A histidine on a surface loop was the most distinctive residue of this site, touched by five residues from two helices of the starting binder. It belonged to the target, a bacterial transcription activator effector binding domain-containing protein, and the binder was a 68-residue minibinder. All structures and binding effects described here were computed, not measured.

Target sequence: MEIKKCVKESFSVIGKEGSTKDGAGFIQKLWEDANSHFHEVAHLAKKDENGNIGGIWGAMSDFSRSFKPWENHFTEGLYLAGVEVADEAEAPAGWVKWTLPGYEYLYVKCTEEDVFVKVLKYMEEQGIELAGAVHDFNCPQENGQGYMFFPICKL

Starting binder sequence: MTKREEVAKLIQEEKKKMIESGLADSITPESIGFSMIKDGISVDELVSDDDGEFTRDDFNELLDEAVK

In silico complex, binder last:
């Protein structure tokens, strides 16, 4: 496992929002909903210089949408399954827009290993606290390669 | 089987998966909790706000006990 660092300015995501109160398997259901209706927001997706979608995010927040870590031992919070958009983009009916603060992040490529567990242990050993909620990221340029992003300092 | 015993089994099953994946030295209440959510378990459906029932505080206590 290779832990990397980056700085990412504030950015926006339009997606399907749910929470840990929505019942079993809610994250999978959000992705199914978002994917089956992606045509409704595809024109809003932020693109890179090659025309590829810039990012697919599973963003998280506390219930107040203050972008704090999930509570109660990471079992309570909000999840947004969506696509990165320009800050000016407006969510159509049935979709929700979050604008996340800028952060410095630790980030890692997801493999067969549980990177969440390992990165939290590394942060504890280094005395680094989460500055905000962790996020899932799928890289379209890498055939949907998963990453996890761990905010460590608010910009 | 009581609700507490039922939930304790779910937590131990999740912990067992993590140990079998070579993560025994990294297990925390947070990592078990998040793993349960990612595996599709609804913790909200396991707990109650009612007196004498299995509560959110009881669930959190079981997670803390699981890493001792």
């Amino acid at each position: 496992m290779e832990i990397k660092k980056c700085v990412k300015e504030s950015f926006s995501v339009i997606g399907k929002e749910g929470s840990t109160k929505d019942g079993a398997g809610f994250i999978q259901k959000l992705w199914e909903d978002a994917n089956s209706h992606f045509h409704e927001v595809a024109h809003l997706a932020k693109k890179d210089e090659n025309g590829n979608i810039g990012g697919i995010w599973g963003a998280m927040s506390d219930f107040s949408r203050s972008f704090k870590p999930w509570e109660n031992h990471f079992t309570e919070g909000l999840y947004l399954a969506g696509v990165e958009v320009a800050d000016e983009a407006e969510a159509p009916a049935g979709w929700v827009k979050w604008t996340l603060p800028g952060y410095e992040y630790l980030y890692v490529k997801c493999t067969e290993e549980d990177v969440f567990v390992k990165v939290l242990k590394y942060m504890e050993e280094q005395g680094i606290e989460l500055a905000g909620a962790v996020h899932d990221f799928n890289c379209p340029q890498e055939n949907g390669q998963g990453y996890m992003f761990f905010p460590i300092c608010k910009l | 089987m009581t609700k507490r015993e039922e939930v304790a089994k779910l937590i131990q099953e999740e912990k067992k998966k993590m140990i079998e994946s070579g993560l025994a030295d990294s297990i925390t209440p947070e990592s078990i909790g998040f793993s349960m959510i990612k595996d599709g378990i609804s913790v909200d459906e396991l707990v109650s706000d009612d007196d004498g029932e299995f509560t959110r505080d009881d669930f959190n206590e079981l997670l803390d006990e699981a890493v001792k």

That histidine, H73, lay in a target loop running from W70 to E76, which met helices 2 and 3 of the binder. Each design was made from the best sequence so far, called the parent sequence.

The predicted consequence of L23→Y + E45→K + L63→F was greatly weakened binding. In the binder, loop residue L23 had rested against target D114, V117 and K118, E45 had grazed target G23 and A24, and L63 in helix 3 had met target H73. The design could not be placed reliably, so the two bulky rings and the charge reversal all remained suspects.

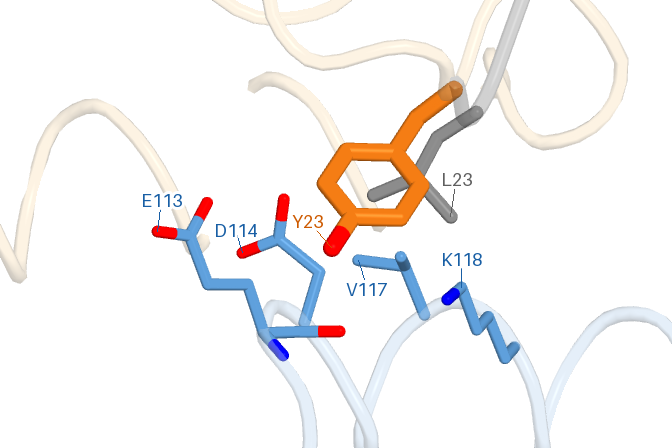
Binder edit L23→Y beside target E113, D114, V117 and K118, with the old side chain gray, the new one orange and target residues blue. Here and below, any dashes link polar atoms that lie close in one sampled model; the text goes by what most predictions agree on, which may be fewer bonds.

Once I37→F was introduced, the modelled interaction weakened sharply. I37, in helix 2, had fitted against target W70 and T75, and no dependable pose emerged with phenylalanine. Both residues are hydrophobic, so the size and rigid shape of the ring were the likely difficulty.

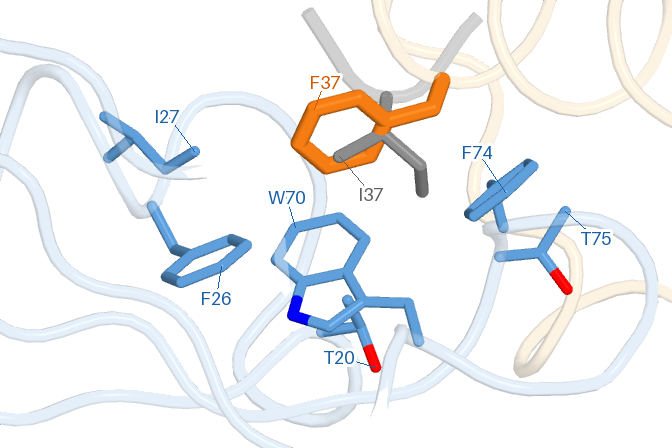
Binder edit I37→F among target T20, F26, I27, W70, F74 and T75.

Judged against the parent sequence, V43→L conferred much poorer predicted binding. This loop position touched target T75 before and after. Elsewhere, binder D64 lost its hydrogen bond to target H73, while binder D44 no longer lay near the like charge of target E76. These mixed changes did not readily explain so large a loss.

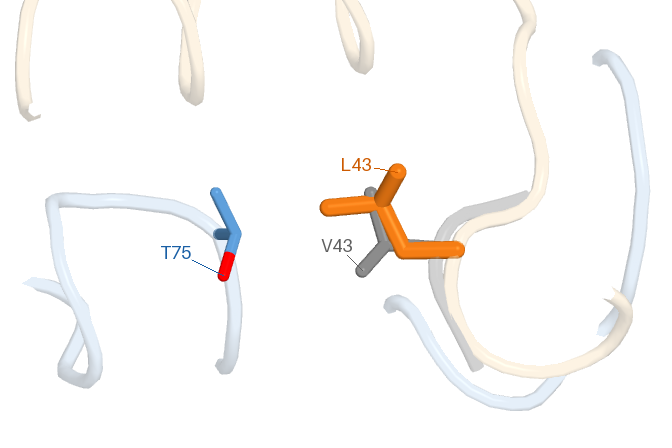
Binder edit V43→L beside target T75.

Carrying E30→S + F34→Y, the binder was predicted to bind far worse than the parent sequence. In helix 2, S30 kept the hydrogen bond to target H73 and the contact with F74, although binder D64 lost its own bond to H73. F34 had nestled among target M60, W70, F74 and F116, whereas Y34 retained only F116. A hydroxyl group probably suited this nonpolar pocket poorly, but the two edits were not tested separately.

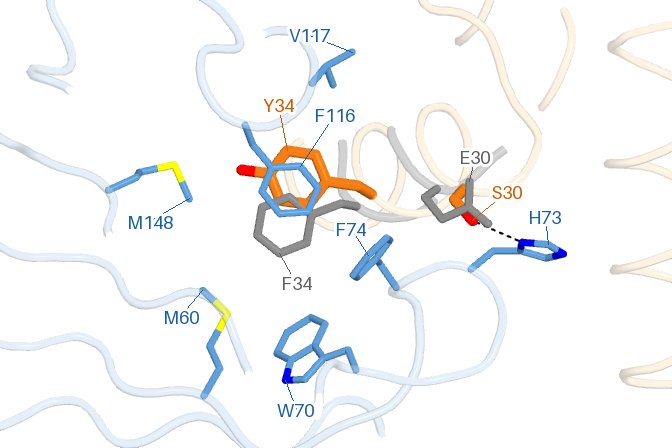
Binder edits E30→S + F34→Y with target M60, W70, H73, F74 and F116.

With the parent sequence as the baseline, K38→L + R56→H lowered computed affinity steeply. K38 in helix 2 had formed a salt bridge with target D136. R56 in helix 3 had formed another with target E76, besides hydrogen-bonding to T75 and touching N72. Leucine is uncharged and histidine mostly so, which suggested the loss of both bridges, though there was no reliable pose to inspect.

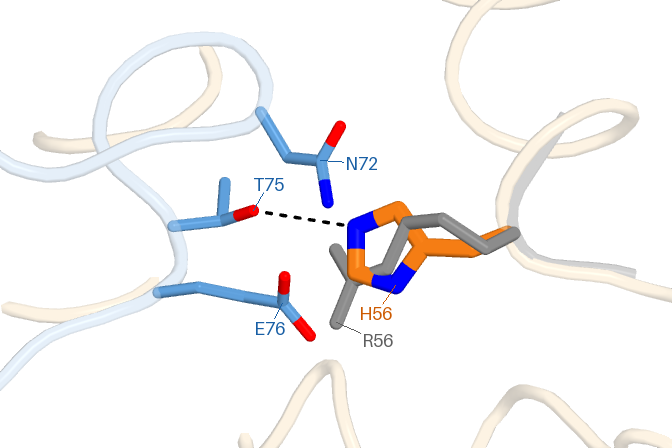
Binder edit R56→H near target N72, T75 and E76.

The consequence of E30→V was a large predicted loss of binding, with no trustworthy placement. E30 had hydrogen-bonded to target H73 and lain against H73 and F74. A valine side chain cannot make that bond, and its branching is unfavorable in helices. Either property could have contributed.

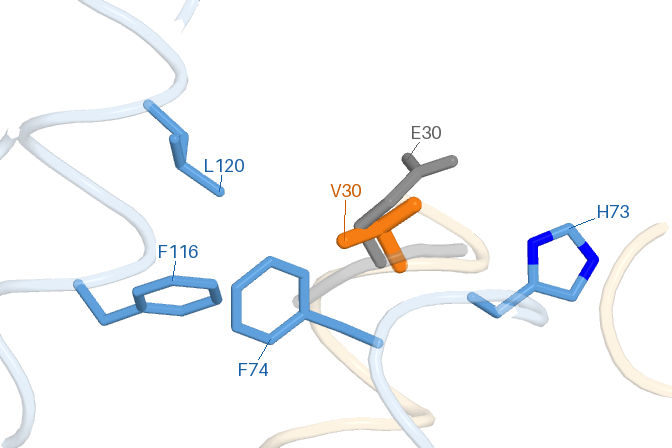
Binder edit E30→V near target H73, F74, F116 and L120.

Once D25→E + G33→L + S42→A was introduced, the computed interaction became far weaker and its geometry uncertain. In the binder's loops, D25 had only brushed target K121, and S42 had rested on target G23 and A24. G33 in helix 2 had skimmed target H73, F74 and T75. Leucine may have found no room where glycine had sat, although the blame could not be assigned to one edit.

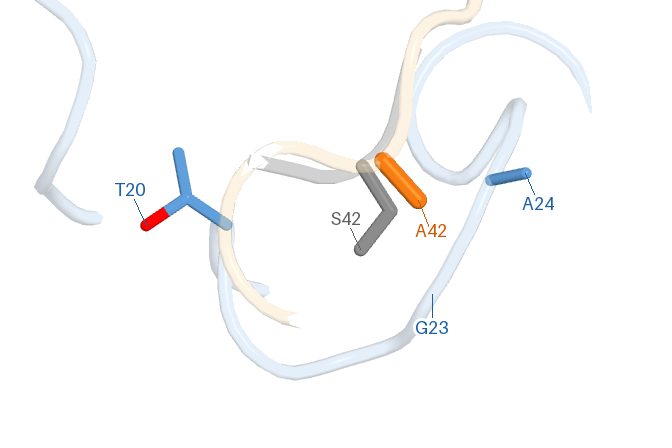
Binder edit S42→A, laid onto the parent's pose, near target T20, G23 and A24.

Judged against the parent sequence, S26→A conferred improved predicted binding. This loop residue lay against target K121 with or without its hydroxyl, but the neighboring binder residue D25 gained a salt bridge to that lysine. Alanine may have settled the loop in a position that paired the charges. The edit was carried forward.

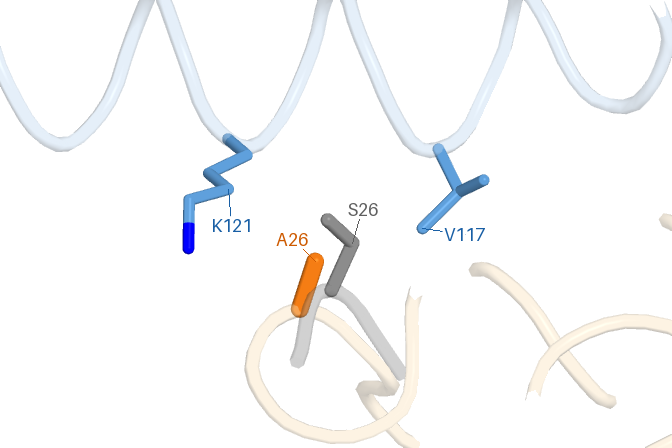
Binder edit S26→A beside target V117 and K121.

Carrying S31→V + G33→N + I37→Q, the binder was expected to bind much worse than its new parent, and it had no convincing pose. All three edits lay in helix 2, where S31 had met target V117, G33 had skirted the H73 loop, and I37 had touched target W70 and T75. Crowding at the two small positions was a plausible cause, as was a polar amide in place of isoleucine.

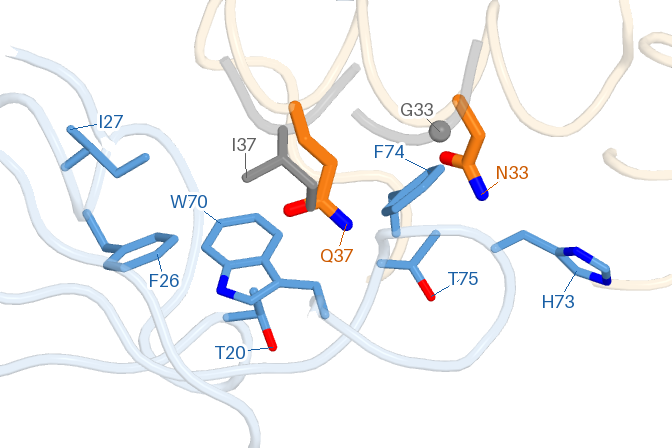
Binder edits G33→N + I37→Q with target T20, W70, H73, F74 and T75.

With the parent sequence as the baseline, P29→A left predicted affinity about level. Proline and alanine both touched target H73 from helix 2, suggesting that this contact did not need the proline ring. The parent sequence was retained.

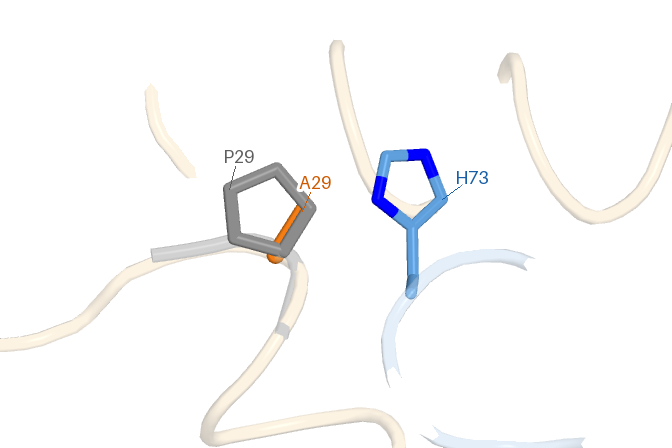
Binder edit P29→A beside target H73.

The modelled consequence of E30→Q + V43→I was weakened binding. Q30 still lay against target H73 and F74 but lost the hydrogen bond to H73, while I43 kept the contact with target T75. Binder D25 lost its bridge to target K121, and binder D44 was no longer close to target E76. A neutral amide may have been a poorer partner for histidine than a carboxylate, though its effect was not isolated.

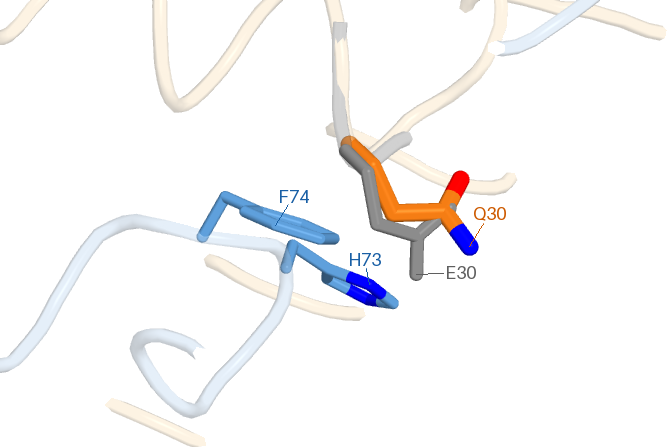
Binder edit E30→Q beside target H73 and F74.

Once P29→T + V43→Q was introduced, the predicted interaction weakened severely, leaving no reliable pose. P29 had touched target H73, and V43 target T75. Since position 29 had tolerated alanine and position 43 had not tolerated even leucine, suspicion fell on glutamine, without clearing threonine.

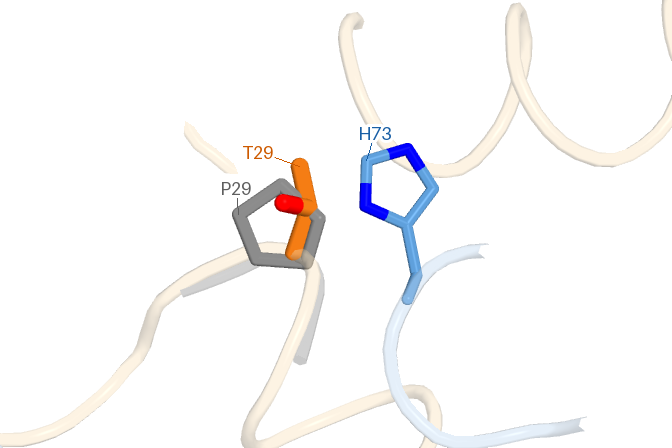
Binder edit P29→T, laid onto the parent's pose, beside target H73.

Judged against the parent sequence, E30→D conferred diminished predicted binding. Aspartate, shorter by one methylene group, kept the hydrogen bond to target H73 and the contact with F74 but no longer packed against the histidine. Binder K38 also switched its salt bridge from target D136 to D114. Either change might have been costly in this sequence.

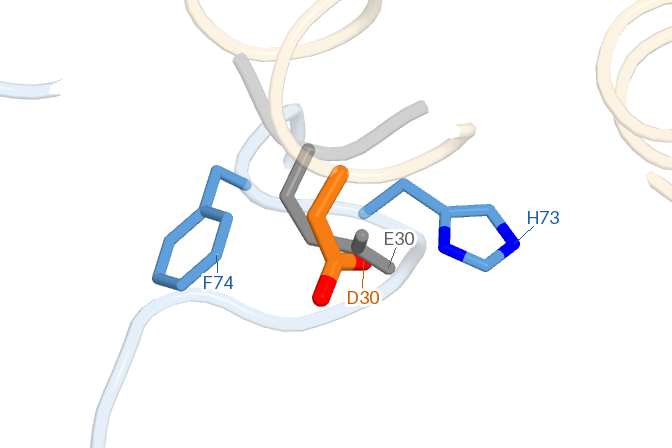
Binder edit E30→D beside target H73 and F74.

Carrying S21→N + L23→N + P29→A, the binder was predicted to bind better than the parent sequence. S21 in helix 1 had made no steady contact, whereas N21 reached target E113 and D114 and hydrogen-bonded to the latter. N23 also bonded to D114 while keeping leucine's contacts with target V117 and K118, and A29 still touched target H73. Because P29→A alone had been neutral, the gain probably came from the asparagines, whose amides can donate hydrogen bonds to a carboxylate. All three edits were carried forward.

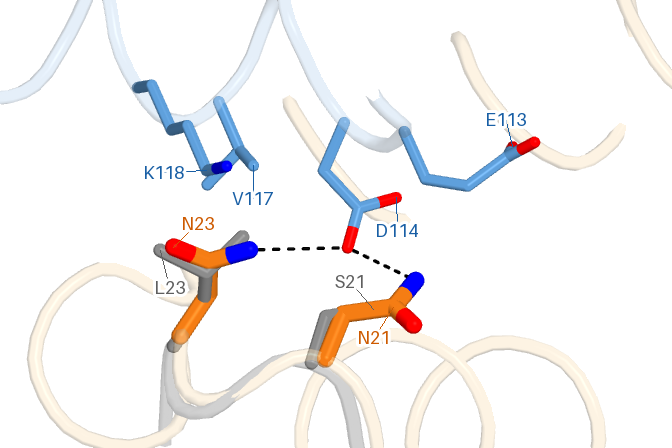
Binder edits S21→N + L23→N with target E113, D114, V117 and K118.

With this new parent as the baseline, D64→E kept computed affinity about the same. In the parent, D64 in helix 3 only grazed target H73. The longer glutamate lay against the histidine and hydrogen-bonded to it, yet these contacts brought no evident benefit, and the parent sequence stood.

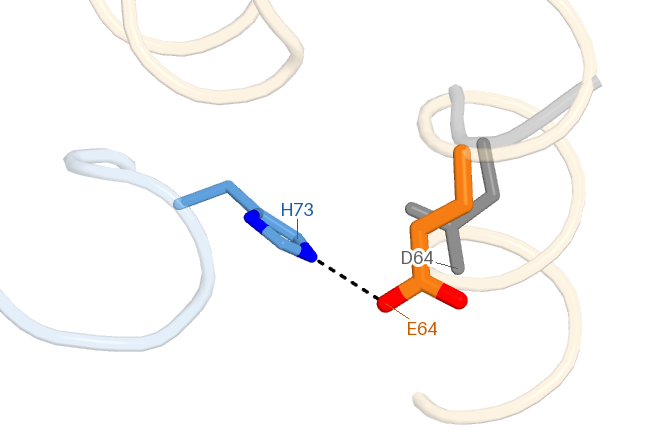
Binder edit D64→E beside target H73.

The predicted consequence of A26→S + A29→K + S31→A was roughly preserved binding. S26 added a hydrogen bond to target K121, K29 still touched target H73, and A31 kept target V117 but gave up F116. Binder D44 lost a salt bridge to target K21, and binder N60 its contact with H73. Gains and losses may have cancelled, and the edits were not kept.

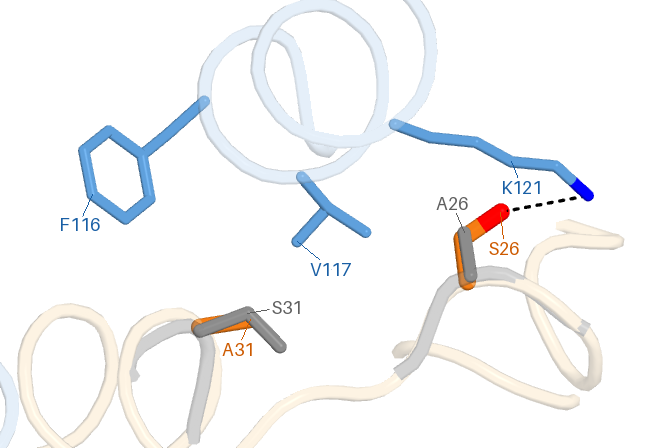
Binder edits A26→S + S31→A with target F116, V117 and K121.

Once E30→D + D64→E was introduced, the modelled interaction strengthened. Both new residues hydrogen-bonded to target H73. D30 again touched target F74 and gave up packing against the histidine, but E64 now supplied such packing, and binder F59 gained a contact with target T75. Alone, E30→D had been harmful in an earlier parent and D64→E neutral in this one. The two may have complemented each other, although the intervening edits could also have mattered. Both were carried forward.

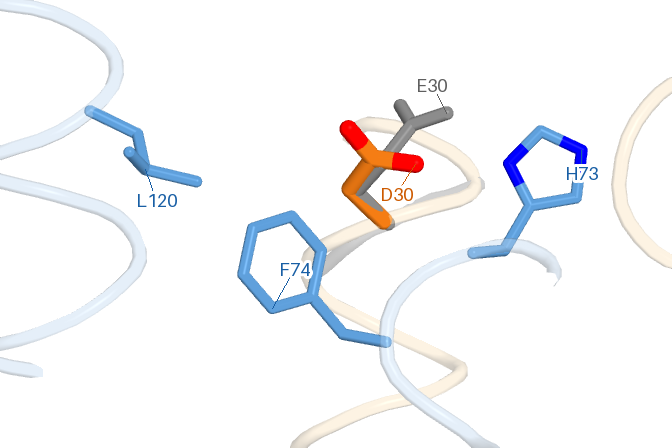
Binder edit E30→D near target H73, F74 and L120.

Judged against that parent sequence, D30→E + R56→P conferred far poorer predicted binding and no credible pose. D30 had engaged target H73 and F74, as glutamate had in earlier parents, so proline was the likelier cause. It removed the arginine that had held target N72, T75 and E76 and, lacking a backbone amide hydrogen, may have disturbed helix 3.

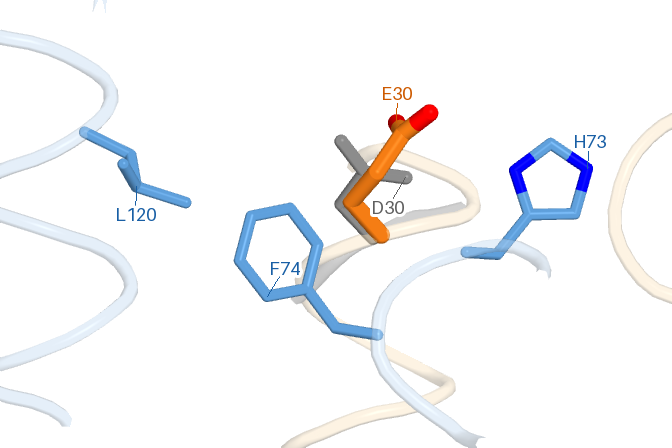
Binder edit D30→E near target H73, F74 and L120.

Carrying A26→Q + R56→Y, the binder was expected to bind worse than the parent sequence. Q26 still touched target K121. Y56 lay against target N72 and E76 but lacked arginine's hydrogen bond to T75 and salt bridge to E76. Packing was also lost between binder I37 and target T20, and between binder E64 and target H73. Bulk apparently could not replace charge at position 56, though glutamine may have shared the cost.

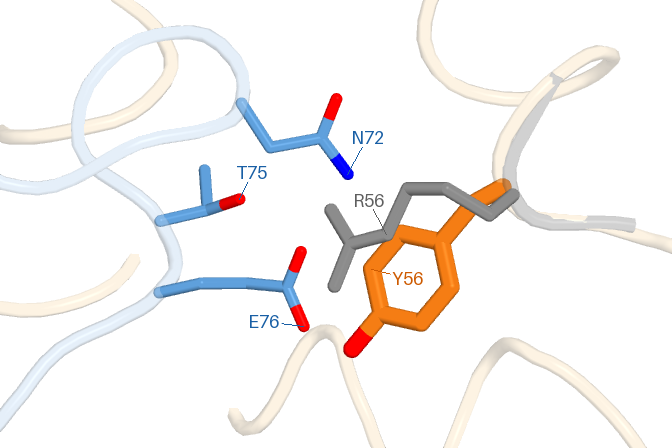
Binder edit R56→Y near target N72, T75 and E76.

The best design overall carried S21→N + L23→N + S26→A + P29→A + E30→D + D64→E. It was predicted to bind far better than the starting binder, with a confidently modelled interface.

Final binder sequence: MTKREEVAKLIQEEKKKMIENGNADAITADSIGFSMIKDGISVDELVSDDDGEFTRDDFNELLEEAVK

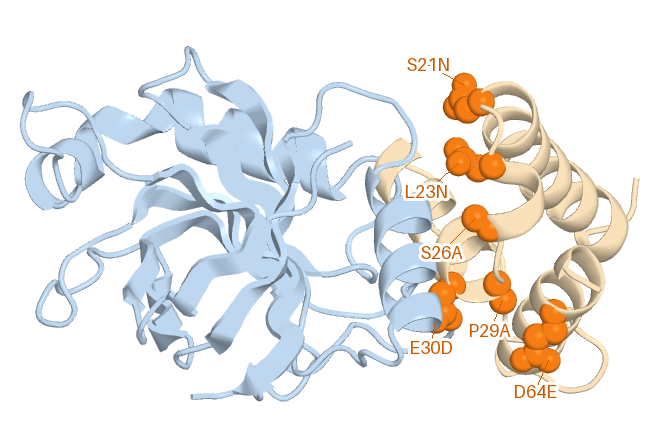
The final complex, with the target pale blue, the binder pale orange and the side chains that differ from the start as orange spheres.

The predictions favored a closely fitted hydrophobic center, with binder F34 among target M60, W70, F74, F116 and M148, I37 against target W70 and T75, and V43 against target T75. Around it they favored matched polar partners: binder D30 and E64 together on target H73, and binder N21 and N23 on target D114. Salt bridges joined binder D25, K38 and R56 to target K121, D136 and E76, respectively. Small residues suited binder positions 26 and 31, and position 29 accepted proline or alanine.

The predictions argued most directly against an aromatic ring at binder position 37, leucine at 43 and valine at 30. Designs with several edits also cautioned against adding a hydroxyl to F34, enlarging G33, or removing the positive charges at 38 and 56. In these models, the target was best served by leaving the hydrophobic center intact and refining the hydrogen bonds and charge pairs at its edge.